# Tuning a nanobody against an Enterococcus MapZ family protein

The target is a cell division site-positioning protein of the MapZ family, from Enterococcus.

Target sequence: AQDAAQAVQAAQAAQAAQAAQAAQAQAAQQAANSSSVNKNSANQPIMATRQSDVADTANAAWNWAPGVQESVINTCIQRGYIVQGGYRLEKVRIENGQGYYNLYATSTKSSLMNGIGENALPFYIVTINCKTGWFGGNGSR

Starting nanobody, numbered sequentially rather than by an antibody scheme: DVQLVESGGGLVQPGGSLRLSCAASESIFSGSTMAWYRQGPGEQRELVAVIESGGSAKYADSVKGRFTISRDNAKNMVYLLMSNLRPEDTAVYYCNRLFSEPWGQGTQVTVSS

Structure prediction before any mutation:
């Protein structure tokens, strides 16, 4: 039972990472095709926004599983990516009934943002699966 | 596992230059956005520069115009070229994937007259 539950968690994490990579590849292709490419666009979100999902504001997929939001945010605070009151969550898209959010730093008061400067804000940190608590960005998969 | 090895630090006079190197395993490096961070005496670690797999870079305000991050994807290497160094650049410099754990030992840079 523990092995099966752990395997399901691992499969969900792999699926989320695969979906994030596919969405990023699609977004990069669309940006190139549009010929309005941002030449200095380092650290763009790994997952493309699906506006139809974002507009579906009542969808239960956006509801965070108990404790997940707090756990991920506290971890990011402990790691110095953000400070309490200095971040923003934005809806991105729904995959397999699970809502994904992007986390941005909006304050330079966190240790890692201290030197970056206010002109780089909001600064993309990670994408989060609100059901499982998986999170990752351009440095982690 | 040895995943990241920072090197190239040393003692340098103000105004001097150093090039830091970061050797990473292919599993860490491939497709990942890489970063240099630093931690000065009594300070928290801070982000210094970021470079995407395609070469796009961003810099902390305190180092813009003086530091250049680059990468060699064939060799799984990231570099930080530091010019016009100042005493406040004194720190242990760390390389890692952006927003990732764990950390290597880093390489010490000391800028002193």
């Amino acid at each position: 039972a523990q092995d099966a539950a752990q395997a399901v968690q691992a499969a969900q994490a792999a699926q989320a990472a695969q979906a994030a990579q596919a969405a990023q590849a699609q977004a990069a292709q669309q940006a190139a095709n549009s010929s309005s490419v941002n030449k200095n666009s380092a650290n763009q979100p790994i997952m493309a926004t699906r506006q139809s999902d974002v507009a579906d504001t009542a969808n239960a997929a956006w509801n965070w599983a108990p404790g997940v939001q707090e756990s991920v945010i506290n971890t990011c605070i402990q790691r110095g990516y953000i400070v309490q009151g200095g971040y923003r969550l934005e809806k991105v898209r729904i995959e397999n009934g699970q809502g994904y959010y992007n986390l941005y730093a909006t304050s330079t008061k966190s240790s890692l943002m201290n030197g970056i400067g206010e002109n780089a804000l909001p600064f993309y940190i990670v994408t989060i699966n609100c059901k499982t608590g998986w999170f990752g960005g351009n440095g982690s998969r | 596992d040895v995943q990241l090895v920072e090197s190239g630090g040393g003692l340098v006079q103000p105004g001097g230059s150093l090039r830091l190197s970061c050797a990473a395993s292919e599993s860490i490096f491939s497709g990942s956005t890489m970063a240099w961070y630093r931690q000065g005496p009594g300070e928290q670690r801070e982000l210094v520069a970021v470079i995407e797999s395609g070469g796009s870079a961003k810099y902390a305000d305190s180092v813009k115009g003086r530091f250049t991050i680059s990468r060699d994807n064939a060799k799984n290497m990231v570099y930080l070229l530091m010019s016009n160094l100042r005493p406040e650049d004194t720190a242990v410099y760390y390389c890692n994937r952006l927003f990732s754990e764990p950390w290597g030992q880093g390489t010490q840079v000391t800028v002193s007259s």

Every structure described here, and every gain, loss or lack of change in binding, is a computational estimate and not a measurement.

## The binder's CDR2 and CDR1 loops

The first candidate, S56M, probably leaves the binder holding the target less tightly, according to the prediction. In CDR2, S56 only grazes the target's loop residues N40, S41 and A42. The longer methionine settles against N40 and A42, but the binder's L47 loses its contact with target F123. Trading a hydrophobic contact for one with a largely polar loop may be a poor exchange. The starting design remains the parent, the best design so far and the basis of the next candidate.

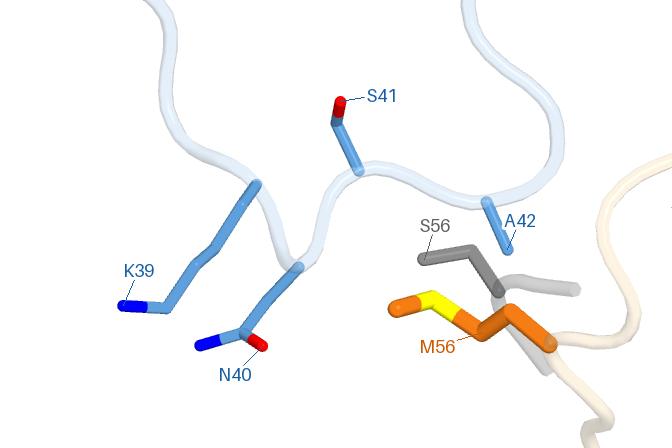
S56M beside target N40, S41 and A42, with the old side chain gray, the new one orange and target residues blue. These views use one predicted model apiece and draw its polar contacts as dashes; the discussion ignores those that don't recur across predictions.

Under the T33S/Y59H variant, interaction with the target is predicted to be favoured. In CDR1, serine lacks threonine's methyl group but still rests against target N138 and keeps their backbone-to-backbone hydrogen bond. In CDR2, H59 skims target I116 as the tyrosine did. Elsewhere, binder L47, K58 and A60 lose their packing with target I116, A42 and G115, respectively. These contacts do not explain the gain, and neither mutation can take the credit alone. Both pass into the new parent.

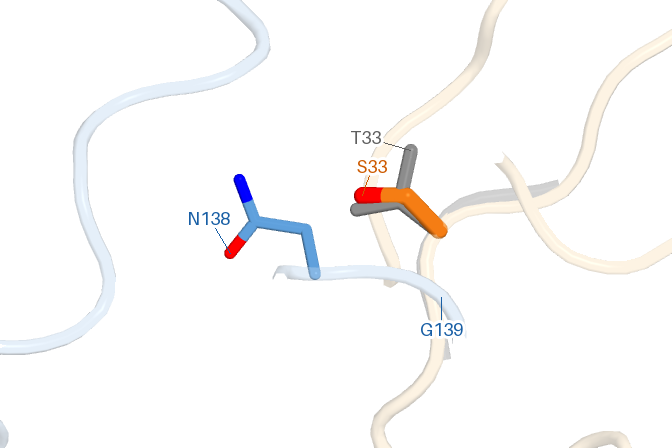
T33S with target N138 and G139.

## CDR3 and CDR1 at the target's C-terminal loop

With L98M, predicted binding goes down sharply. In CDR3, L98 makes only slight contact with target N43, G139 and S140, yet replacing its branched side chain with a flexible, unbranched one leaves no reliable model of the complex. Leucine may help shape CDR3 so that the neighbouring F99 meets the target. The parent is kept.

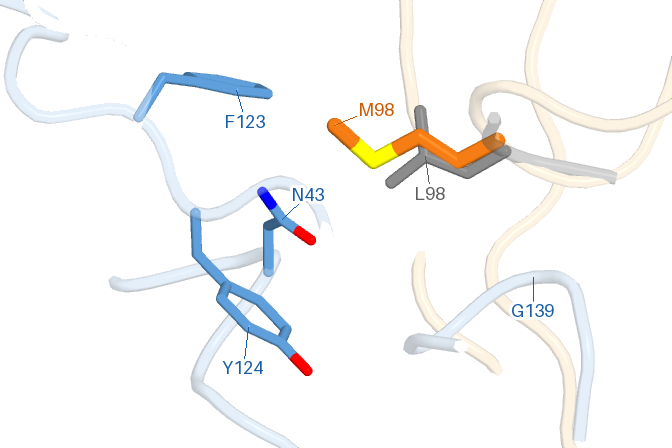
L98M overlaid on the parent's pose, with target N43, F123, Y124 and G139.

The model says G31D strengthens the interface with the target. Like glycine, aspartate at this CDR1 position only brushes target N138 and R141, while binder R97 loses a hydrogen bond to the backbone of target G139. The negative charge may complement R141, or removing glycine may stiffen the loop, but no new contact confirms either idea. This candidate becomes the parent.

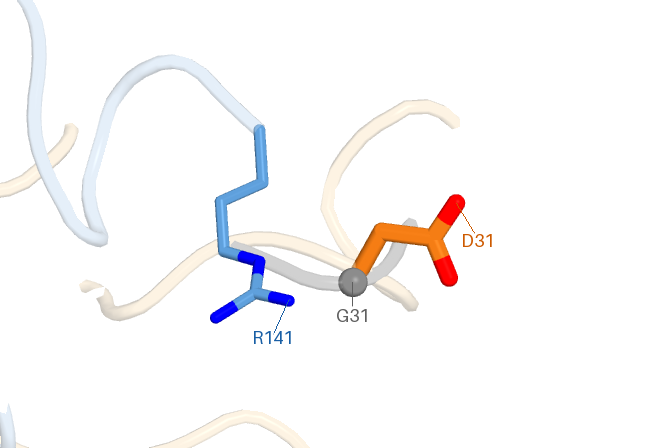
G31D near target R141.

S33T/E101D is expected to leave the binder attached far less tightly. In the parent, S33 bonds to the backbone of target N138, and E101 in CDR3 lies against R79 in a target helix. The candidate cannot be placed with confidence, so its contacts are unknown. Aspartate keeps the negative charge but may be too short to meet R79 well, although the restored threonine could also contribute. Neither mutation is retained.

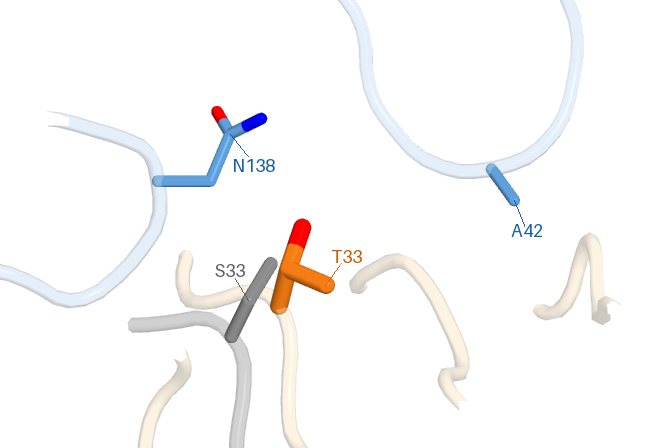
S33T with target A42 and N138.

Under S56R/F99L, the modelled interaction is strongly disfavoured. The parent's S56 has little contact beyond a brush with target A42. Its F99, however, nestles among target Y81, L112, M113, F123 and I125 and forms a backbone hydrogen bond to Y81. No dependable structure emerges for the candidate. Leucine may fill this hydrophobic patch less well than an aromatic ring, but its effect cannot be separated from that of the bulky, charged arginine. The parent stands.

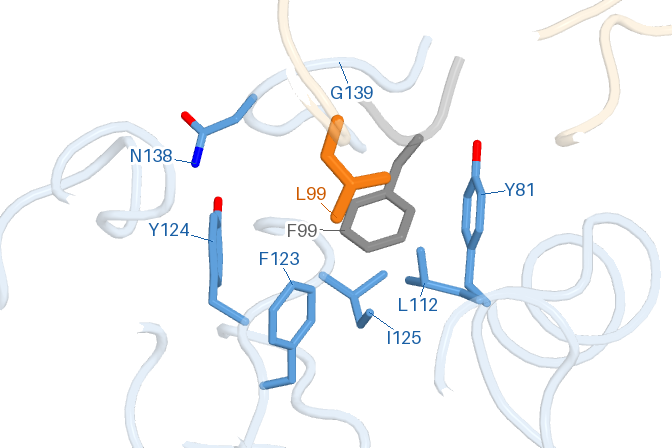
F99L among target Y81, L112, F123 and I125.

What happens to computed binding with S33T/E101T is that it falls steeply. Threonine at binder position 101 removes both the length and the charge that glutamate offers target R79, while position 33 regains a methyl group beside target N138. The resulting complex is too uncertain to interpret. Since both substitutions of E101 so far come with S33T, neither isolates the glutamate's role. The pair is discarded.

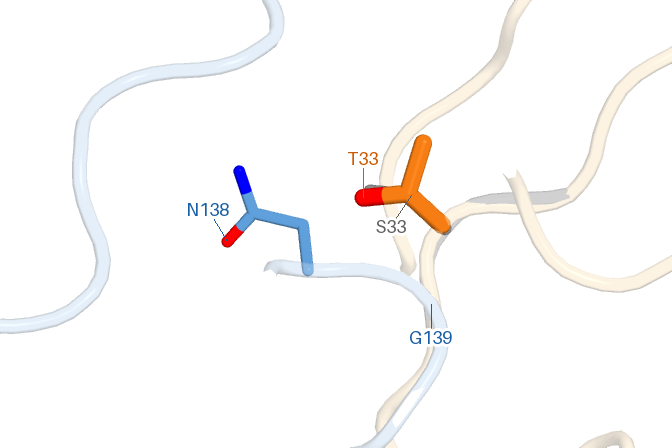
S33T superimposed on the parent's pose, beside target N138 and G139.

According to the model, S33I/R97K greatly weakens the interface. Isoleucine puts a branched hydrocarbon where serine meets the polar target residue N138. Lysine preserves the charge of R97 in CDR3, which rests against target G139, but lacks its flat guanidinium group. Either change could disturb the fit along this target loop, and without a trustworthy structure the cause stays open. The parent is unchanged.

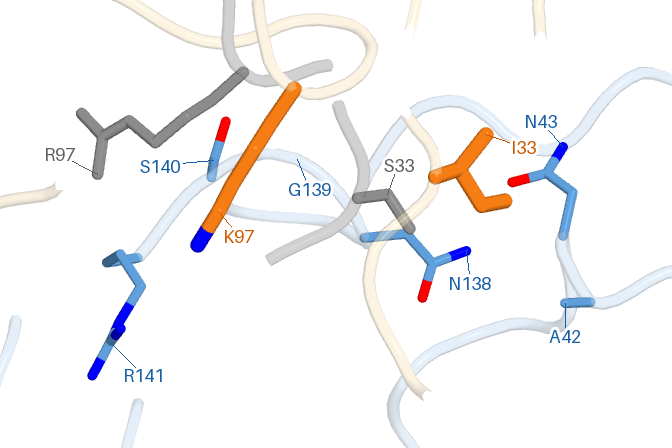
S33I/R97K with target A42, N43 and N138 through R141.

L98E/S100V probably leaves the binder much more loosely bound, by the computed estimate. Both CDR3 residues touch the target only lightly in the parent, L98 at N43 and G139, and S100 at Y81 and G139. The candidate has no well-defined placement. A new charge on one side of binder F99 and a β-branched residue on the other may distort the loop, and neither is carried forward.

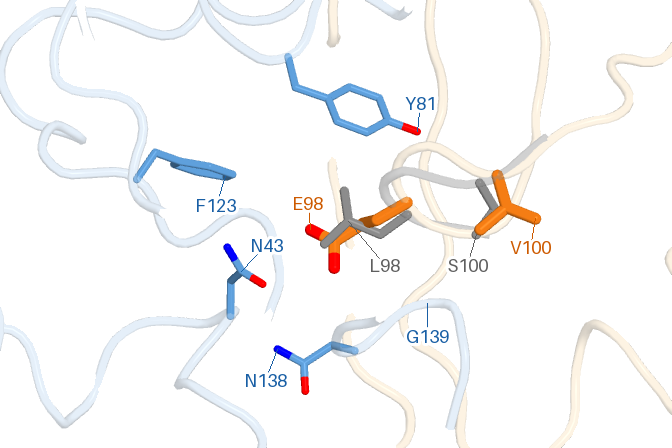
L98E/S100V laid over the parent's pose, with target N43, Y81, F123 and G139.

With L98Q alone, interaction is predicted to be heavily disfavoured. Glutamine could in principle hydrogen bond with target N43 or G139, which leucine only grazes, but no convincing complex results. Together with L98M, this suggests that the position needs leucine's shape as well as its hydrophobicity. The parent keeps L98.

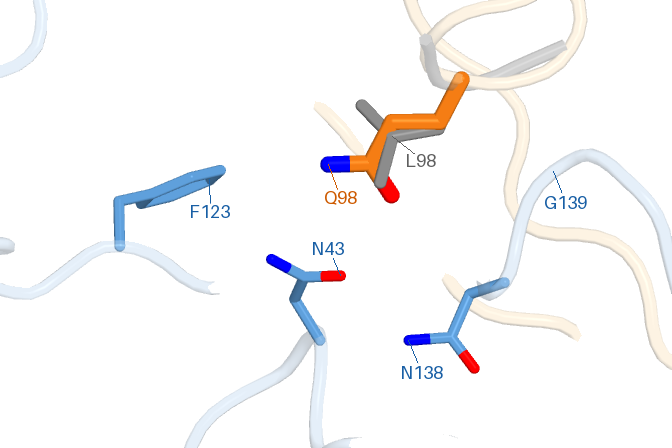
L98Q overlaid on the parent's pose, near target N43, F123, N138 and G139.

Predicted binding drops a long way with L98Y/F99L. The pair effectively moves the aromatic ring one place along CDR3, from the position facing target Y81, L112 and F123 to one that just reaches target N43 and G139. The model cannot settle on a bound arrangement, so a ring next door does not appear to stand in for F99, though either mutation could be responsible. Both are dropped.

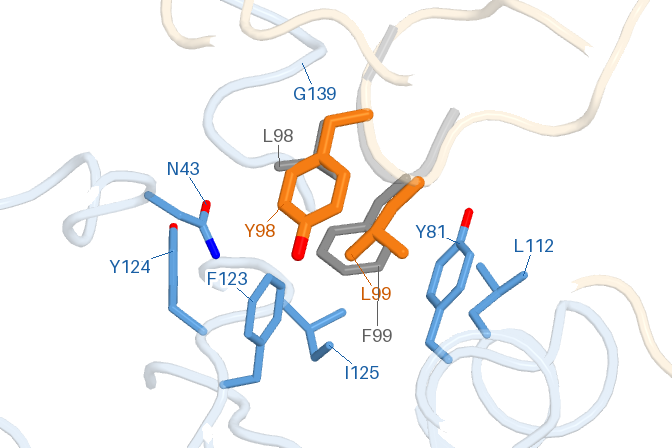
L98Y/F99L superimposed on the parent's pose, with target N43, Y81, L112, F123 and I125.

The model says S33Q weakens the interface severely. The parent's hydrogen bond from S33 to target N138 uses only backbone atoms, so a longer polar side chain adds nothing to that bond and may crowd the approach. This remains an inference, because the candidate's position on the target is unresolved. Serine stays.

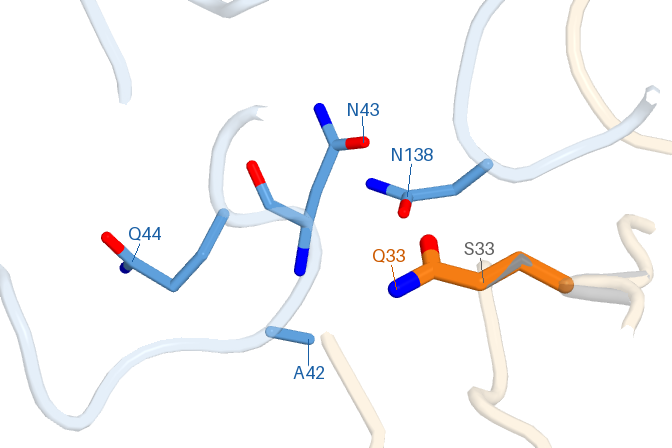
S33Q laid over the parent's pose, with target A42, N43, Q44 and N138.

D31G/S33T is expected to leave the binder gripping far less tightly. It restores the starting CDR1, leaving Y59H as the only change from the start. G31 still skims target N138 and R141, T33 keeps the backbone bond to N138, and binder R97 regains its hydrogen bond to target G139. The contacts therefore do not explain the loss, but the comparison supports keeping D31 and S33 together in the parent.

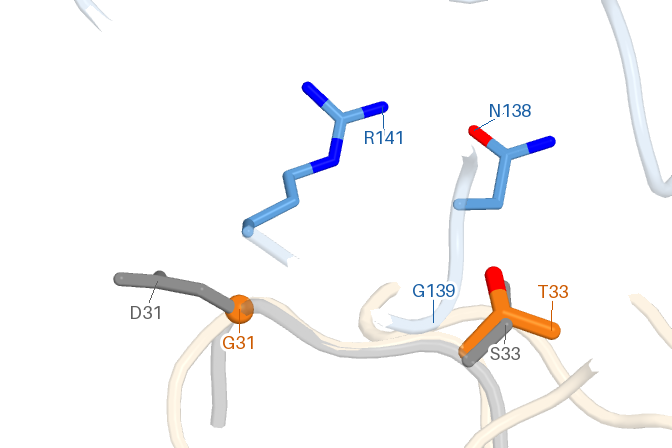
D31G/S33T with target N138, G139 and R141.

## CDR2 and the other binding loops

Under S53V/K58F, interaction with the target is computed to be favoured. Neither serine nor valine at CDR2 position 53 makes a lasting target contact. K58 lies against target F123 in the parent, whereas F58 also reaches target N40, I116 and A120. An aromatic ring suits this mostly hydrophobic surface better than a charged side chain does, making F58 a plausible source of the gain, though it is not tested alone. Both mutations enter the parent.

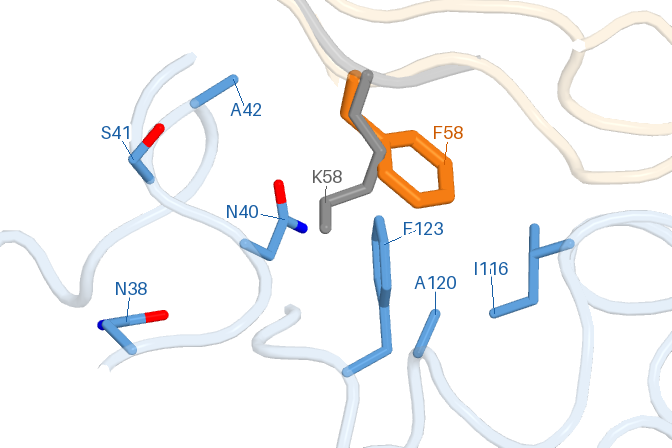
K58F with target N40, I116, A120 and F123.

What happens to modelled binding with L98S/E101G is that it plunges. Serine removes hydrophobic bulk from a position lightly touching target N43, N138 and G139, and glycine deletes the side chain that meets target R79. Both could loosen CDR3, but there is no reliable complex to inspect. The parent is retained.

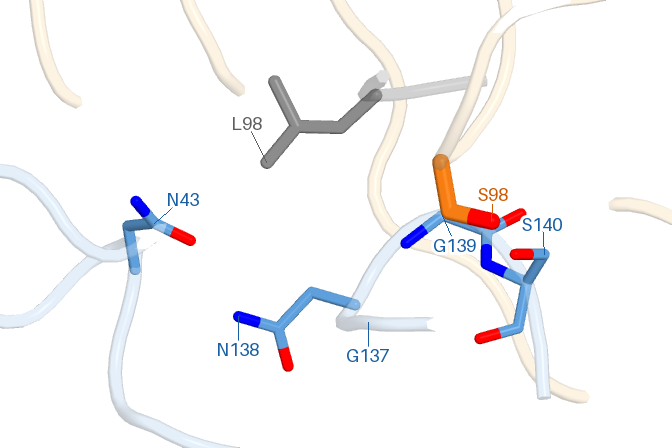
L98S overlaid on the parent's pose, with target N43 and G137 through S140.

In the model, S33L greatly weakens the interface. Leucine keeps both the contact and the backbone bond with target N138 and reaches target N43 as well, while binder S56 loses its packing against target A42. The larger side chain may nudge this target loop away from CDR2, so an added contact need not be a benefit. The parent keeps S33.

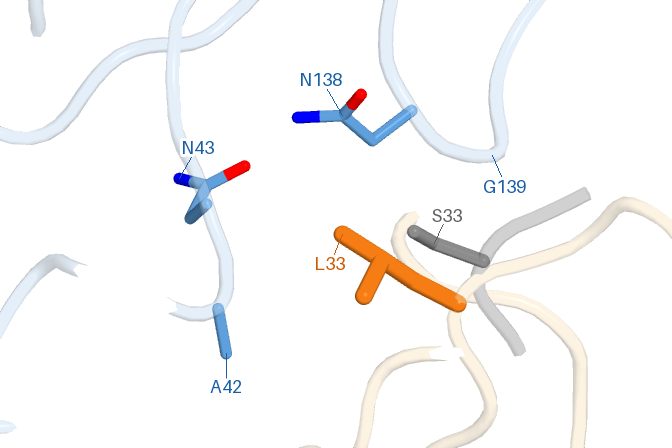
S33L with target A42, N43, N138 and G139.

S33T/S56N probably leaves predicted binding about as tight as before. T33 preserves serine's interactions with target N138, while N56 touches target S41 but gives up the contact that S56 makes with A42. Threonine is thus tolerated in this setting, despite appearing in earlier pairs that fare badly. Whether N56 or the parent's altered CDR2 compensates is unknown. With no gain, the parent stays.

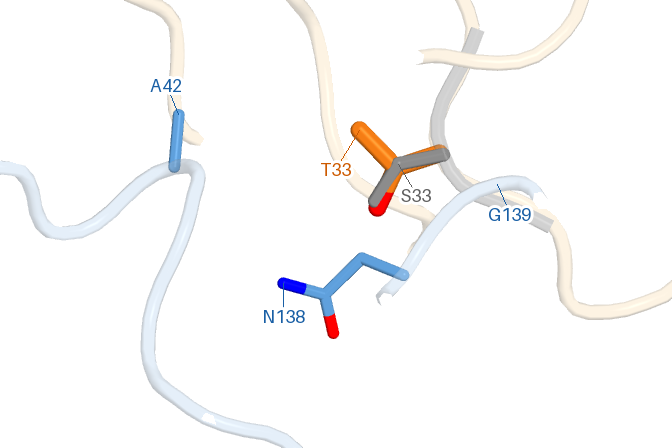
S33T beside target A42, N138 and G139.

## The interface as a whole

The best design carries G31D/T33S/S53V/K58F/Y59H. It is predicted to bind far better than the starting nanobody, and its interface is modelled with confidence.

Final sequence: DVQLVESGGGLVQPGGSLRLSCAASESIFSDSSMAWYRQGPGEQRELVAVIEVGGSAFHADSVKGRFTISRDNAKNMVYLLMSNLRPEDTAVYYCNRLFSEPWGQGTQVTVSS

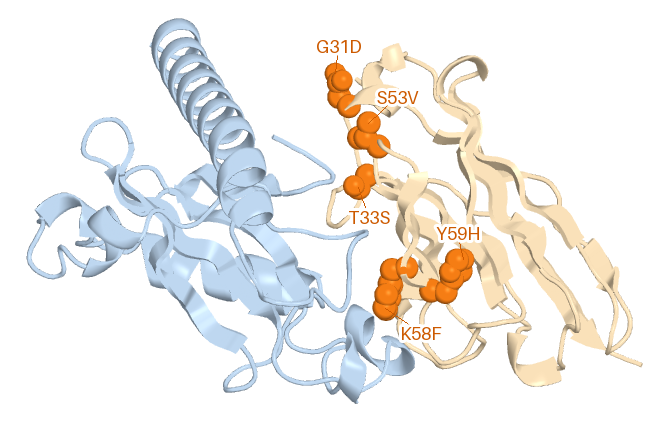
The final complex, with the target pale blue, the binder pale orange and side chains that differ from the start as orange spheres.

The predictions favour a binder that covers the target's hydrophobic surface with aromatic side chains. Binder F99 meets target Y81, L112, M113, F123 and I125, while F58 meets target N40, I116, A120 and F123. The framework shares this work: Y37 and L47 contact the same surface, and R45, E46, L47, D61 and S62 hydrogen bond along the target helix from S111 to I116. These framework positions are never varied, so their preferences are untested.

Along the target loop from N138 to R141, the predictions favour aspartate at binder position 31 and a small residue at 33, with serine the safest choice and threonine dependent on context. In CDR3 they favour leucine at 98, despite its slight contact with the target. They also support keeping R97, F99, S100 and an E101 facing target R79, although that evidence comes only from paired mutations. The changes they disfavour are bulky side chains at 33, methionine at 56 and substitutions from 97 to 101, where every candidate tried, even a conservative one, is predicted to bind far less well.